# A minibinder interface with a putative ABC transporter ATPase

The target is the ATPase component of a putative ABC-type cobalamin/Fe3+-siderophore transport system from Enterobacteriaceae.

Target sequence: MLRSFSAGYSTQPVITDLNVPLLPRGKITILLGPNGCGKSTLLRSLAGLNNADGEALLDGEDLMSLSFAERAQKVVFLPQSLPQGVHLHVLESIIVVLRASGGRDNAQGRSQILAILEQLGITHLALQYLDQLSGGQRQLVGLAQSLIRRPELLLLDEPLSALDLNYQFHVMDLVRRDTQAQNRVTIVVAHDINIALRHGDHVLMLKDGRLVASGAPDLPSDQRSPRAGDGDYCGASG

Starting minibinder, 68 residues: MLEEVLKKVELIKEKAKENGIDPDVIEKFVKSDDFKAMVEEKKDLGLSVKVLIYFISMGFFLFPASSN

Structure prediction before any mutation:
């Protein structure tokens, strides 16, 4: 839940006085809106990577009051574009992230990593270096790193842009199952309305740094009412 | 090692800005106790300074979940 949330790049806020109601756990929320409307800024600000004001509540706890370490344990952001990597093996990079998240580099921990790599179809990349990967391969490795951290809030900025359509559906189904299993909040920025209709359980529409719509999409399999989404700019508690 | 990373703060801020991260957040991070803990974690993981800078510039703040 967001209350009076403002965020932006240092001296120029992109989002001003944003209010978002409680988002469902165990479900995927799709964030839609025109390019430049503040979608990436919102995600980065929730992860603590941009300056922000107001409240961002997760289970009643304000993310804005957490230290860098406390926030990094709860919130993971995967950007749309990842930089060209360093000379580090894919598997090594995920082991680093696992250990940094409190996991152990033991047989069980390595089995968890290999299972994620297999589910994403990238086990063959395990011994390749990060700086040798294509853009799409980097996106998949970044997603593996994000999932192994087991966050309570997972923020994905167009994570499928470099993948072919059928593979995008496979990856989104994996993300959905993992979101359900971990009972987390997952927010995905997408440009394609078909992705939202097919994979989203909840939709947020952003325009000019403001929430202009929220609620359930018109999904064939889930007819639960949208949140009171037509023009709802206020948080549910307050 | 901590000193070596601190000498490269302006480089980290430049790379972070290219990745959409506010350089002021990087400035606050490197002054934090959490940054000191991150540098100690790098020692335990055997990571080079270059790898550590890469993760910081992506906003991947690597912390031990527990000291035990």
């Amino acid at each position: 839940m967001l209350r009076s949330f403002s965020a932006g790049y240092s001296t120029q806020p992109v989002i001003t006085d944003l209010n978002v109601p409680l988002l469902p756990r165990g479900k995927i929320t799709i964030l839609l809106g025109p390019n430049g409307c503040g979608k990436s800024t919102l995600l980065r600000s929730l992860a603590g990577l941009n300056n922000a004001d107001g409240e961002a509540l997760l289970d009643g706890e304000d993310l804005m009051s957490l230290s860098f370490a406390e926030r990094a344990q709860k919130v993971v952001f995967l950007p749309q574009s990842l930089p060209q990597g360093v000379h580090l093996h894919v598997l090594e990079s995920i082991i680093v992230v696992l250990r940094a998240s409190g996991g152990r580099d033991n047989a069980q921990g390595r089995s968890q990593i290999l299972a994620i790599l297999e589910q994403l179809g990238i086990t063959h990349l395990a011994l390749q270096y990060l700086d040798q990967l294509s853009g799409g391969q980097r996106q998949l490795v970044g997603l593996a790193q994000s999932l192994i951290r087991r966050p309570e809030l997972l923020l994905l900025d167009e994570p499928l842009s470099a993948l072919d359509l059928n593979y995008q559906f496979h990856v989104m189904d994996l993300v959905r199952r993992d979101t359900q299993a971990q009972n987390r909040v997952t927010i995905v920025v997408a440009h394609d309305i078909n992705i939202a209709l097919r994979h989203g359980d909840h939709v947020l529409m952003l325009k000019d740094g403001r929430l202009v719509a929220s609620g359930a999409p018109d999904l064939p399999s889930d007819q639960r009412s949208p949140r009171a989404g037509d023009g709802d700019y206020c948080g549910a508690s307050g | 090692m901590l000193e070596e990373v601190l000498k490269k703060v302006e480089l980290i801020k430049e790379k972070a800005k290219e990745n959409g991260i506010d350089p002021d957040v990087i400035e606050k991070f490197v002054k934090s106790d959490d940054f000191k803990a991150m540098v100690e974690e790098k020692k335990d993981l055997g990571l080079s300074v270059k790898v550590l800078i890469y993760f910081i510039s992506m906003g991947f703040f690597l912390f031990p979940a527990s000291s035990n």

Every structure and every effect on binding described here is predicted by computation, not measured.

## The end of helix 4 and the adjoining loop

The first design changes F to Q at position 60 of the binder, and predicted affinity increases. F60, in the loop after helix 4, rests against target V97, Q145 and R149. Glutamine instead forms hydrogen bonds with target S146, R149 and the backbone of F77, suggesting that the site offers polar partners that a phenyl ring cannot satisfy. This design becomes the current lead, and Q60 is carried forward.

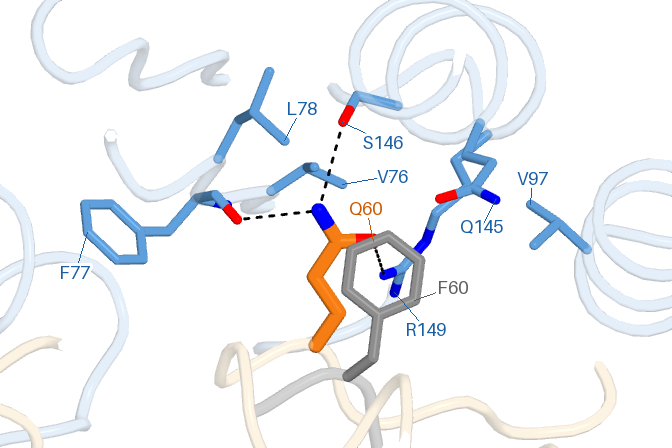
F to Q at position 60, with the old side chain in gray, the new one in orange, and target residues including F77, S146 and R149 in blue. Dashes in these pictures mark polar contacts in a single prediction; the text counts only contacts that most of the models share.

Next door, G to L at position 59 is predicted to be strongly deleterious. Glycine only grazes target L49, whereas leucine lies against L49, F77 and P79. Meanwhile, binder N19 loses its hold on target P79 and S81. The added bulk may displace neighboring residues, or the turn out of the helix may need a backbone shape that glycine adopts most easily.

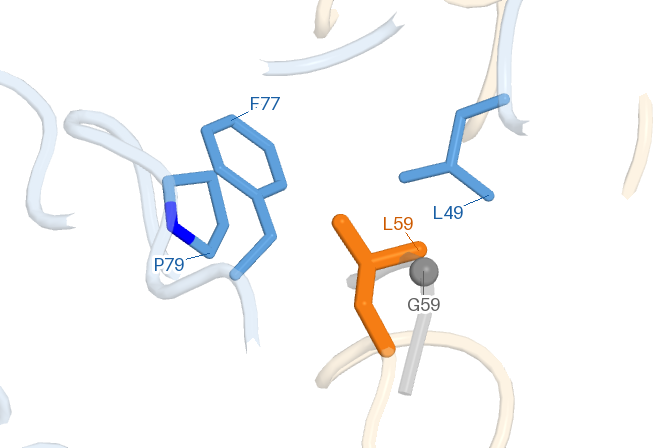
G to L at position 59, beside target L49, F77 and P79.

With M to Q at position 58, in helix 4, predicted affinity decreases. Methionine reaches target prolines P79 and P83, while glutamine keeps only P83. The side chains are similar in length, but a polar amide is probably a poorer partner for the nonpolar faces of proline rings.

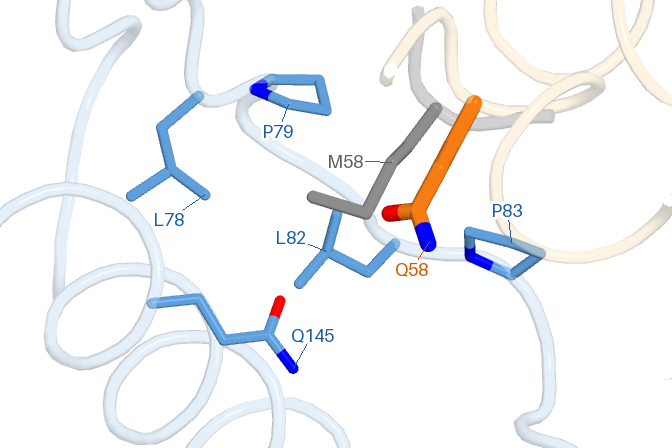
M to Q at position 58, with target P79, L82 and P83.

## Helix 3 and the sites around helix 4

Changing L to M at position 45 is predicted to be neutral. This helix 3 side chain moves its contact from target R99 to the adjacent A100, apparently an even exchange between similar hydrophobic residues. The current lead keeps L45.

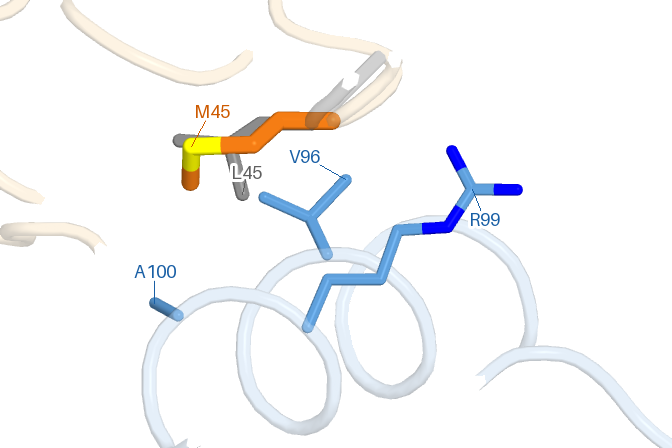
L to M at position 45, near target V96, R99 and A100.

Back in helix 4, M to V at position 58 is computed to be unfavorable. Valine touches target L82 and P83 but gives up methionine's contact with P79. Since a nonpolar replacement falls short as well as a polar one, the position seems to need reach along with hydrophobicity. Valine's branching near the backbone also tends to suit helices poorly.

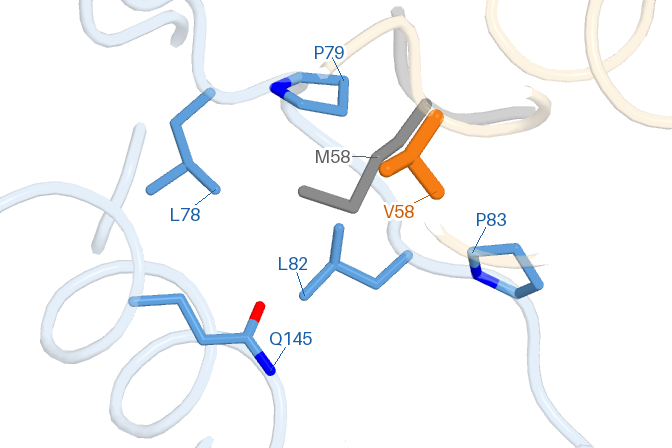
M to V at position 58, with target P79, L82 and P83.

Predicted affinity decreases sharply with G to I at position 59. Glycine sits at the edge of target L49, but the mutant complex cannot be modelled reliably, so there are no new contacts to interpret. The outcome agrees with that for leucine and suggests little tolerance for bulk in this turn.

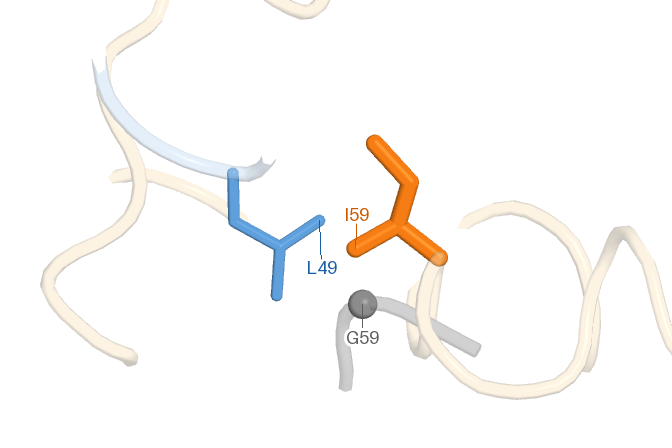
G to I at position 59, shown with target L49.

One design combines L to G at position 45, G to A at position 46 and F to M at position 61, and is predicted to be deleterious. Binder L45's contact with target R99 disappears, and neither G45 nor A46 engages the target consistently. Binder F61 lies against target L49 and F68 and hydrogen-bonds through its backbone to R149, whereas M61 only brushes L49, A72 and R149. Lost packing at either site could contribute, so the cost cannot be assigned to one mutation.

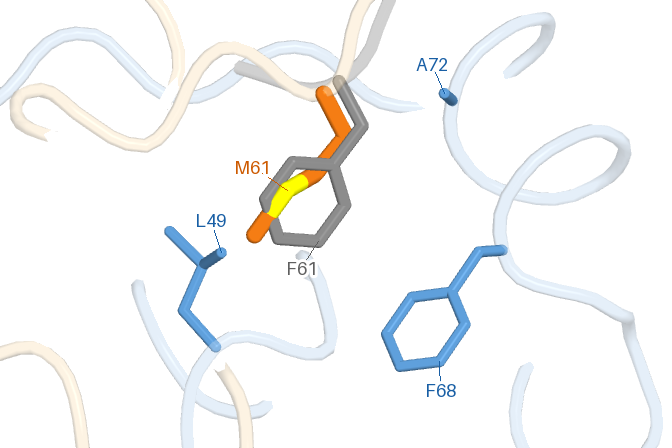
F to M at position 61, with target L49, F68 and A72.

## Along helix 4

I to A at position 53 leaves predicted affinity essentially unchanged. Neither residue makes a lasting contact with the target, which is probably why the side chain can be shortened at little cost. The mutation is not carried forward.

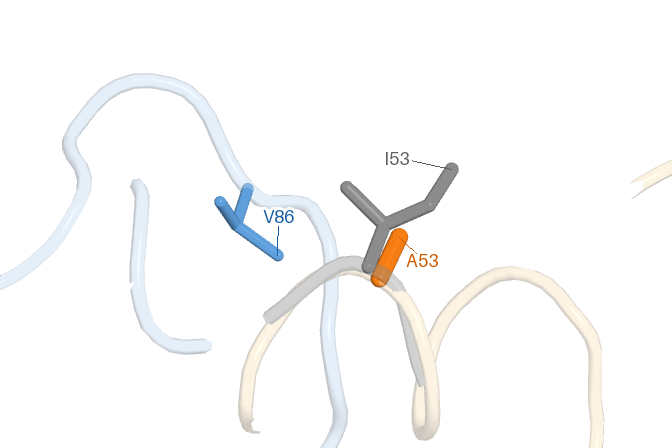
I to A at position 53, shown with target V86.

F to N at position 55 is computed to be highly unfavorable. The phenyl ring presses against target V97 and Q145, while the small, polar asparagine scarcely reaches V96. The likely cause is the removal of a broad nonpolar surface from between helix 4 and the target's helices.

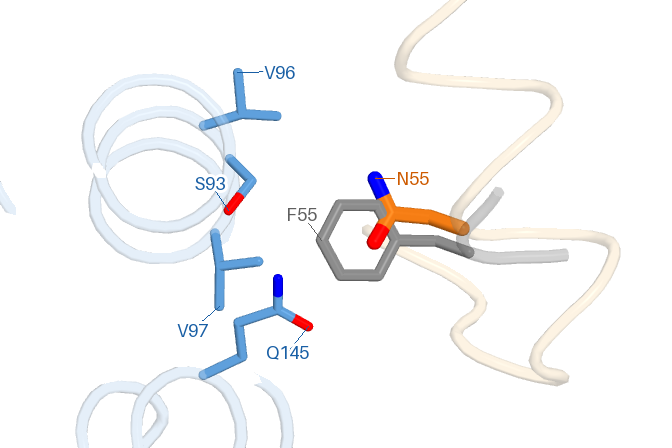
F to N at position 55, among target S93, V96, V97 and Q145.

At the same site, F to M at position 55 brings a large decrease in predicted affinity. Methionine is hydrophobic, yet it loses the ring's contacts with target V97 and Q145 and establishes no stable replacement. Taken with asparagine, this implies that the size and rigid shape of the ring matter.

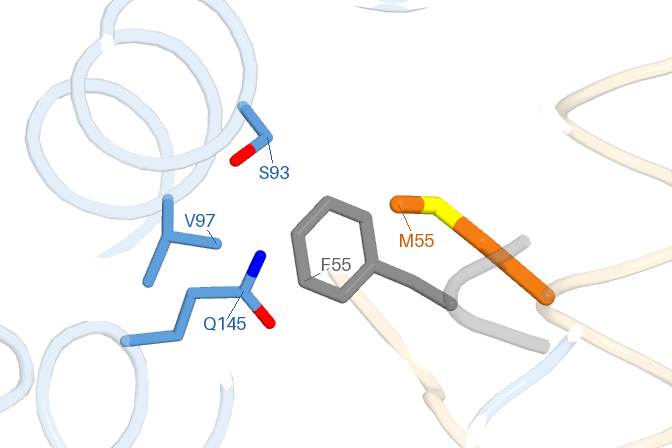
F to M at position 55, with target S93, V97 and Q145.

The design with Y to F at position 54 is predicted to be deleterious. Tyrosine contacts target L82, P83, L88, L130 and Q145, and also hydrogen-bonds to Q145. Phenylalanine lacks that bond and touches only V86 and L130. The hydroxyl may both supply a polar interaction and hold the ring where it packs best. The current lead still differs from the start only by Q60.

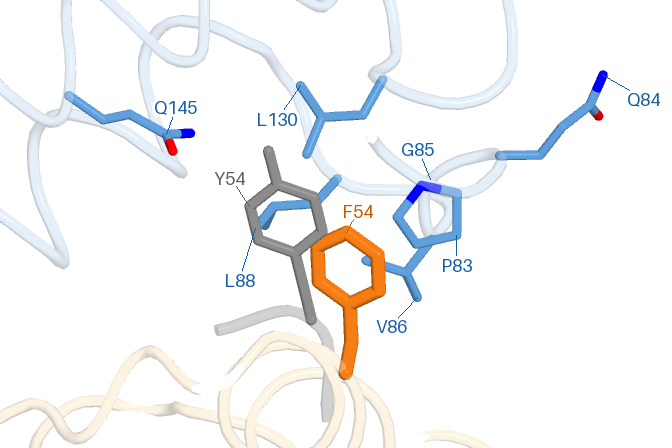
Y to F at position 54, with target P83, V86, L88, L130 and Q145.

## Helices 2 and 3 and the polar contacts

When F to L at position 29, K to F at position 42 and L to M at position 45 are made together, predicted affinity increases. In helix 2, L29 preserves the contact with target F68. In helix 3, F42 lightly touches target V96, where lysine has no consistent partner, and M45 covers V96 as well as R99. Binder E41 gains a salt bridge to target R99, and binder D22 and K28 gain hydrogen bonds to target N51.

M45 alone is neutral, so the gain presumably involves one of the other mutations or their combination. The hydrogen bond from binder K15 to the backbone of target Q84 vanishes here, as it does in many unfavorable designs, making its loss a weak explanation for those outcomes. All three mutations pass into the current lead.

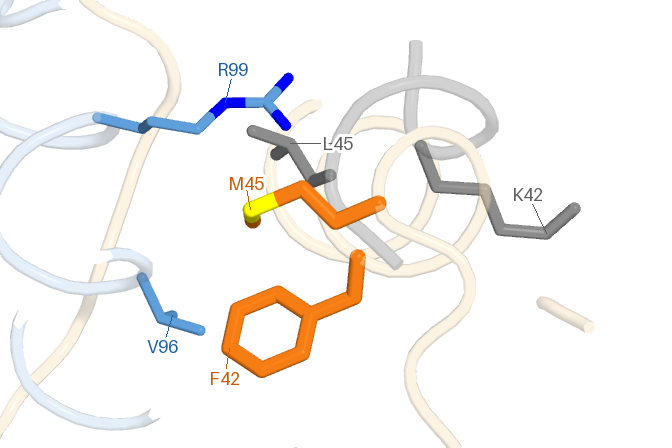
L to M at position 45 and K to F at position 42, beside target V96 and R99, with the old binder superimposed on the new pose.

Q to E at position 60 is computed to be unfavorable. In the model of the current lead, glutamine makes only glancing contact with target S146 and R149. Glutamate lies against R149 and forms a salt bridge with it, while binder F55 loses contact with target V97. The ion pair may not repay that loss and the cost of stripping water from a charged group. Glutamate also lacks the amide's ability to donate hydrogen bonds.

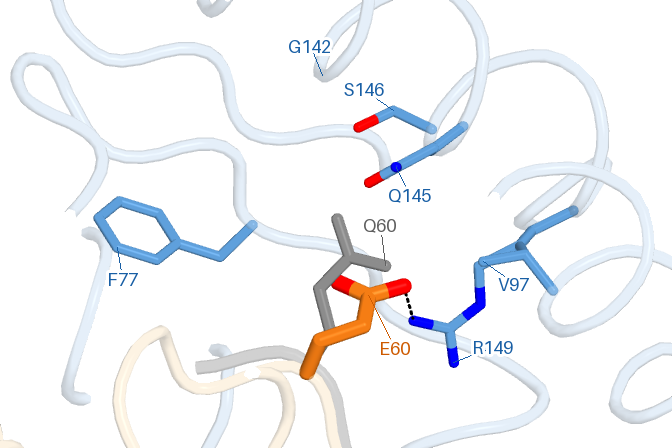
Q to E at position 60, with target F77, V97, S146 and R149.

In helix 2, K to R at position 28 is predicted to be neutral. Both long, positively charged side chains hydrogen-bond to target N51 and lie along F68, so they appear to do the same job. K28 stays in the current lead.

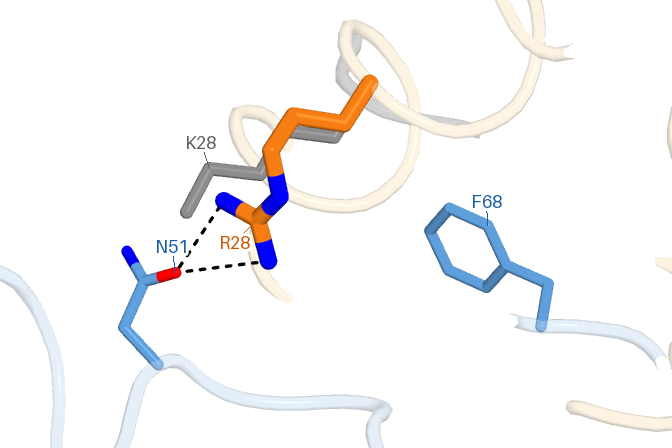
K to R at position 28, next to target N51 and F68.

Combining L to M at position 29, D to W at position 34 and L to I at position 62 greatly decreases predicted affinity. M29 loses leucine's contact with target F68. Binder D34 hydrogen-bonds to target S67 and the backbone of F68 and A69, as aspartate often does at the start of a helix, but tryptophan merely leans on A69. Position 62 shifts from target V97 and A100 to L49, and binder F61 also parts from target F68. Disruption around F68 is a plausible cause, although the individual effects are not separated.

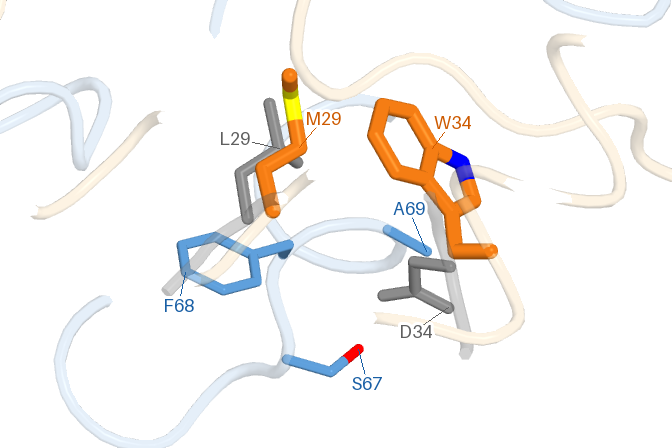
D to W at position 34 and L to M at position 29, with target S67, F68 and A69.

## The C-terminal loop and tail

S to L at position 67 of the binder is predicted to be beneficial. Serine has no persistent contact, whereas leucine settles against target A69, and the neighboring binder N68 comes to rest on target Q73. A hydrophobic side chain probably helps fasten the tail along this target helix. L67 joins the current lead.

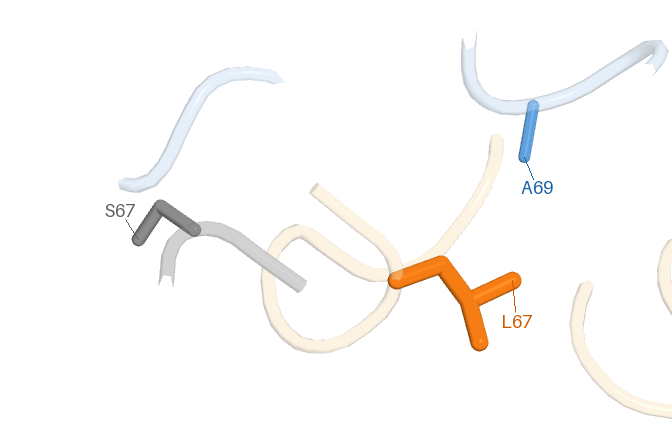
S to L at position 67, near target A69, with the old binder superimposed on the new pose.

For P to M at position 64, predicted affinity decreases steeply. Proline makes no sustained contact, while methionine reaches target A100, and binder F63 and A65 gain backbone hydrogen bonds. However, binder L67 and N68 leave target A69 and Q73, and binder D34 loses its bond to the backbone of target F68. Proline's rigidity may be what directs the tail toward its contacts.

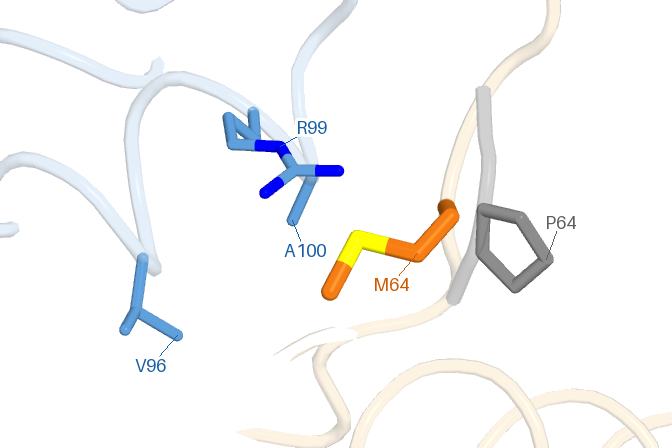
P to M at position 64, with target V96, R99 and A100.

F to Y at position 61 is computed to be strongly unfavorable. Both rings sit against target L49 and F68, so the contacts do not explain the result. One possibility is that the added hydroxyl enters a nonpolar space with no hydrogen-bond partner. The current lead retains F61.

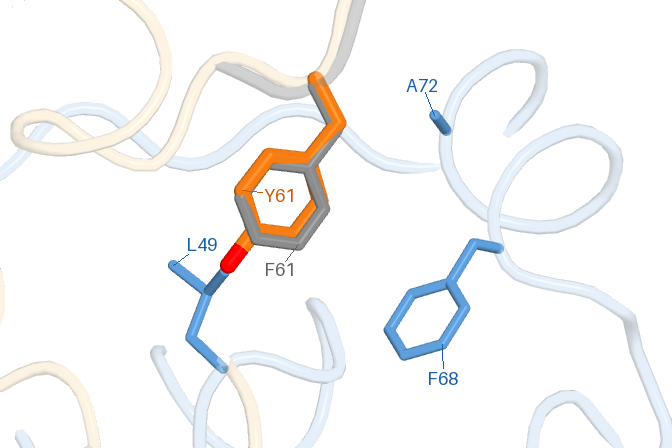
F to Y at position 61, among target L49, F68 and A72.

## The whole interface

The best design overall carries five mutations: F to L at position 29, K to F at position 42, L to M at position 45, F to Q at position 60 and S to L at position 67. Its predicted affinity is far higher than that of the start, and its interface is modelled with confidence.

Final sequence: MLEEVLKKVELIKEKAKENGIDPDVIEKLVKSDDFKAMVEEFKDMGLSVKVLIYFISMGQFLFPASLN

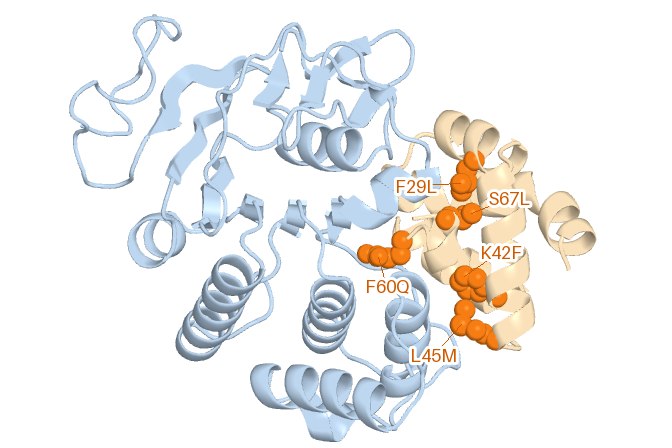
The final complex, with the target in pale blue, the binder in pale orange and the side chains that differ from the start as orange spheres.

The predictions favor a binder that meets this target's nonpolar patches with closely fitted shapes. They call for phenylalanine at position 55 against target V97, phenylalanine at 61 against target L49 and F68, and tyrosine at 54 and a long hydrophobic methionine at 58 beside target P83. Leucine at 67 extends the interface over target A69, and binder L29, F42 and M45 are favored as a set.

Among the polar sites, the predictions prefer a neutral amide at position 60, facing target R149 and the backbone of F77. Aspartate at 34 appears well suited to the helix beginning at target F68, though it is changed only alongside other residues. Position 28 accepts lysine or arginine, and position 53 accepts isoleucine or alanine.

The predictions argue against bulk in place of binder G59, loss of the proline at 64, loss of the ring at 55, a shorter or polar side chain at 58, a negative charge at 60, removal of the hydroxyl at 54 and addition of one at 61. A new contact is not enough in itself: at positions 59, 60 and 64, mutations that add one can still lower predicted affinity.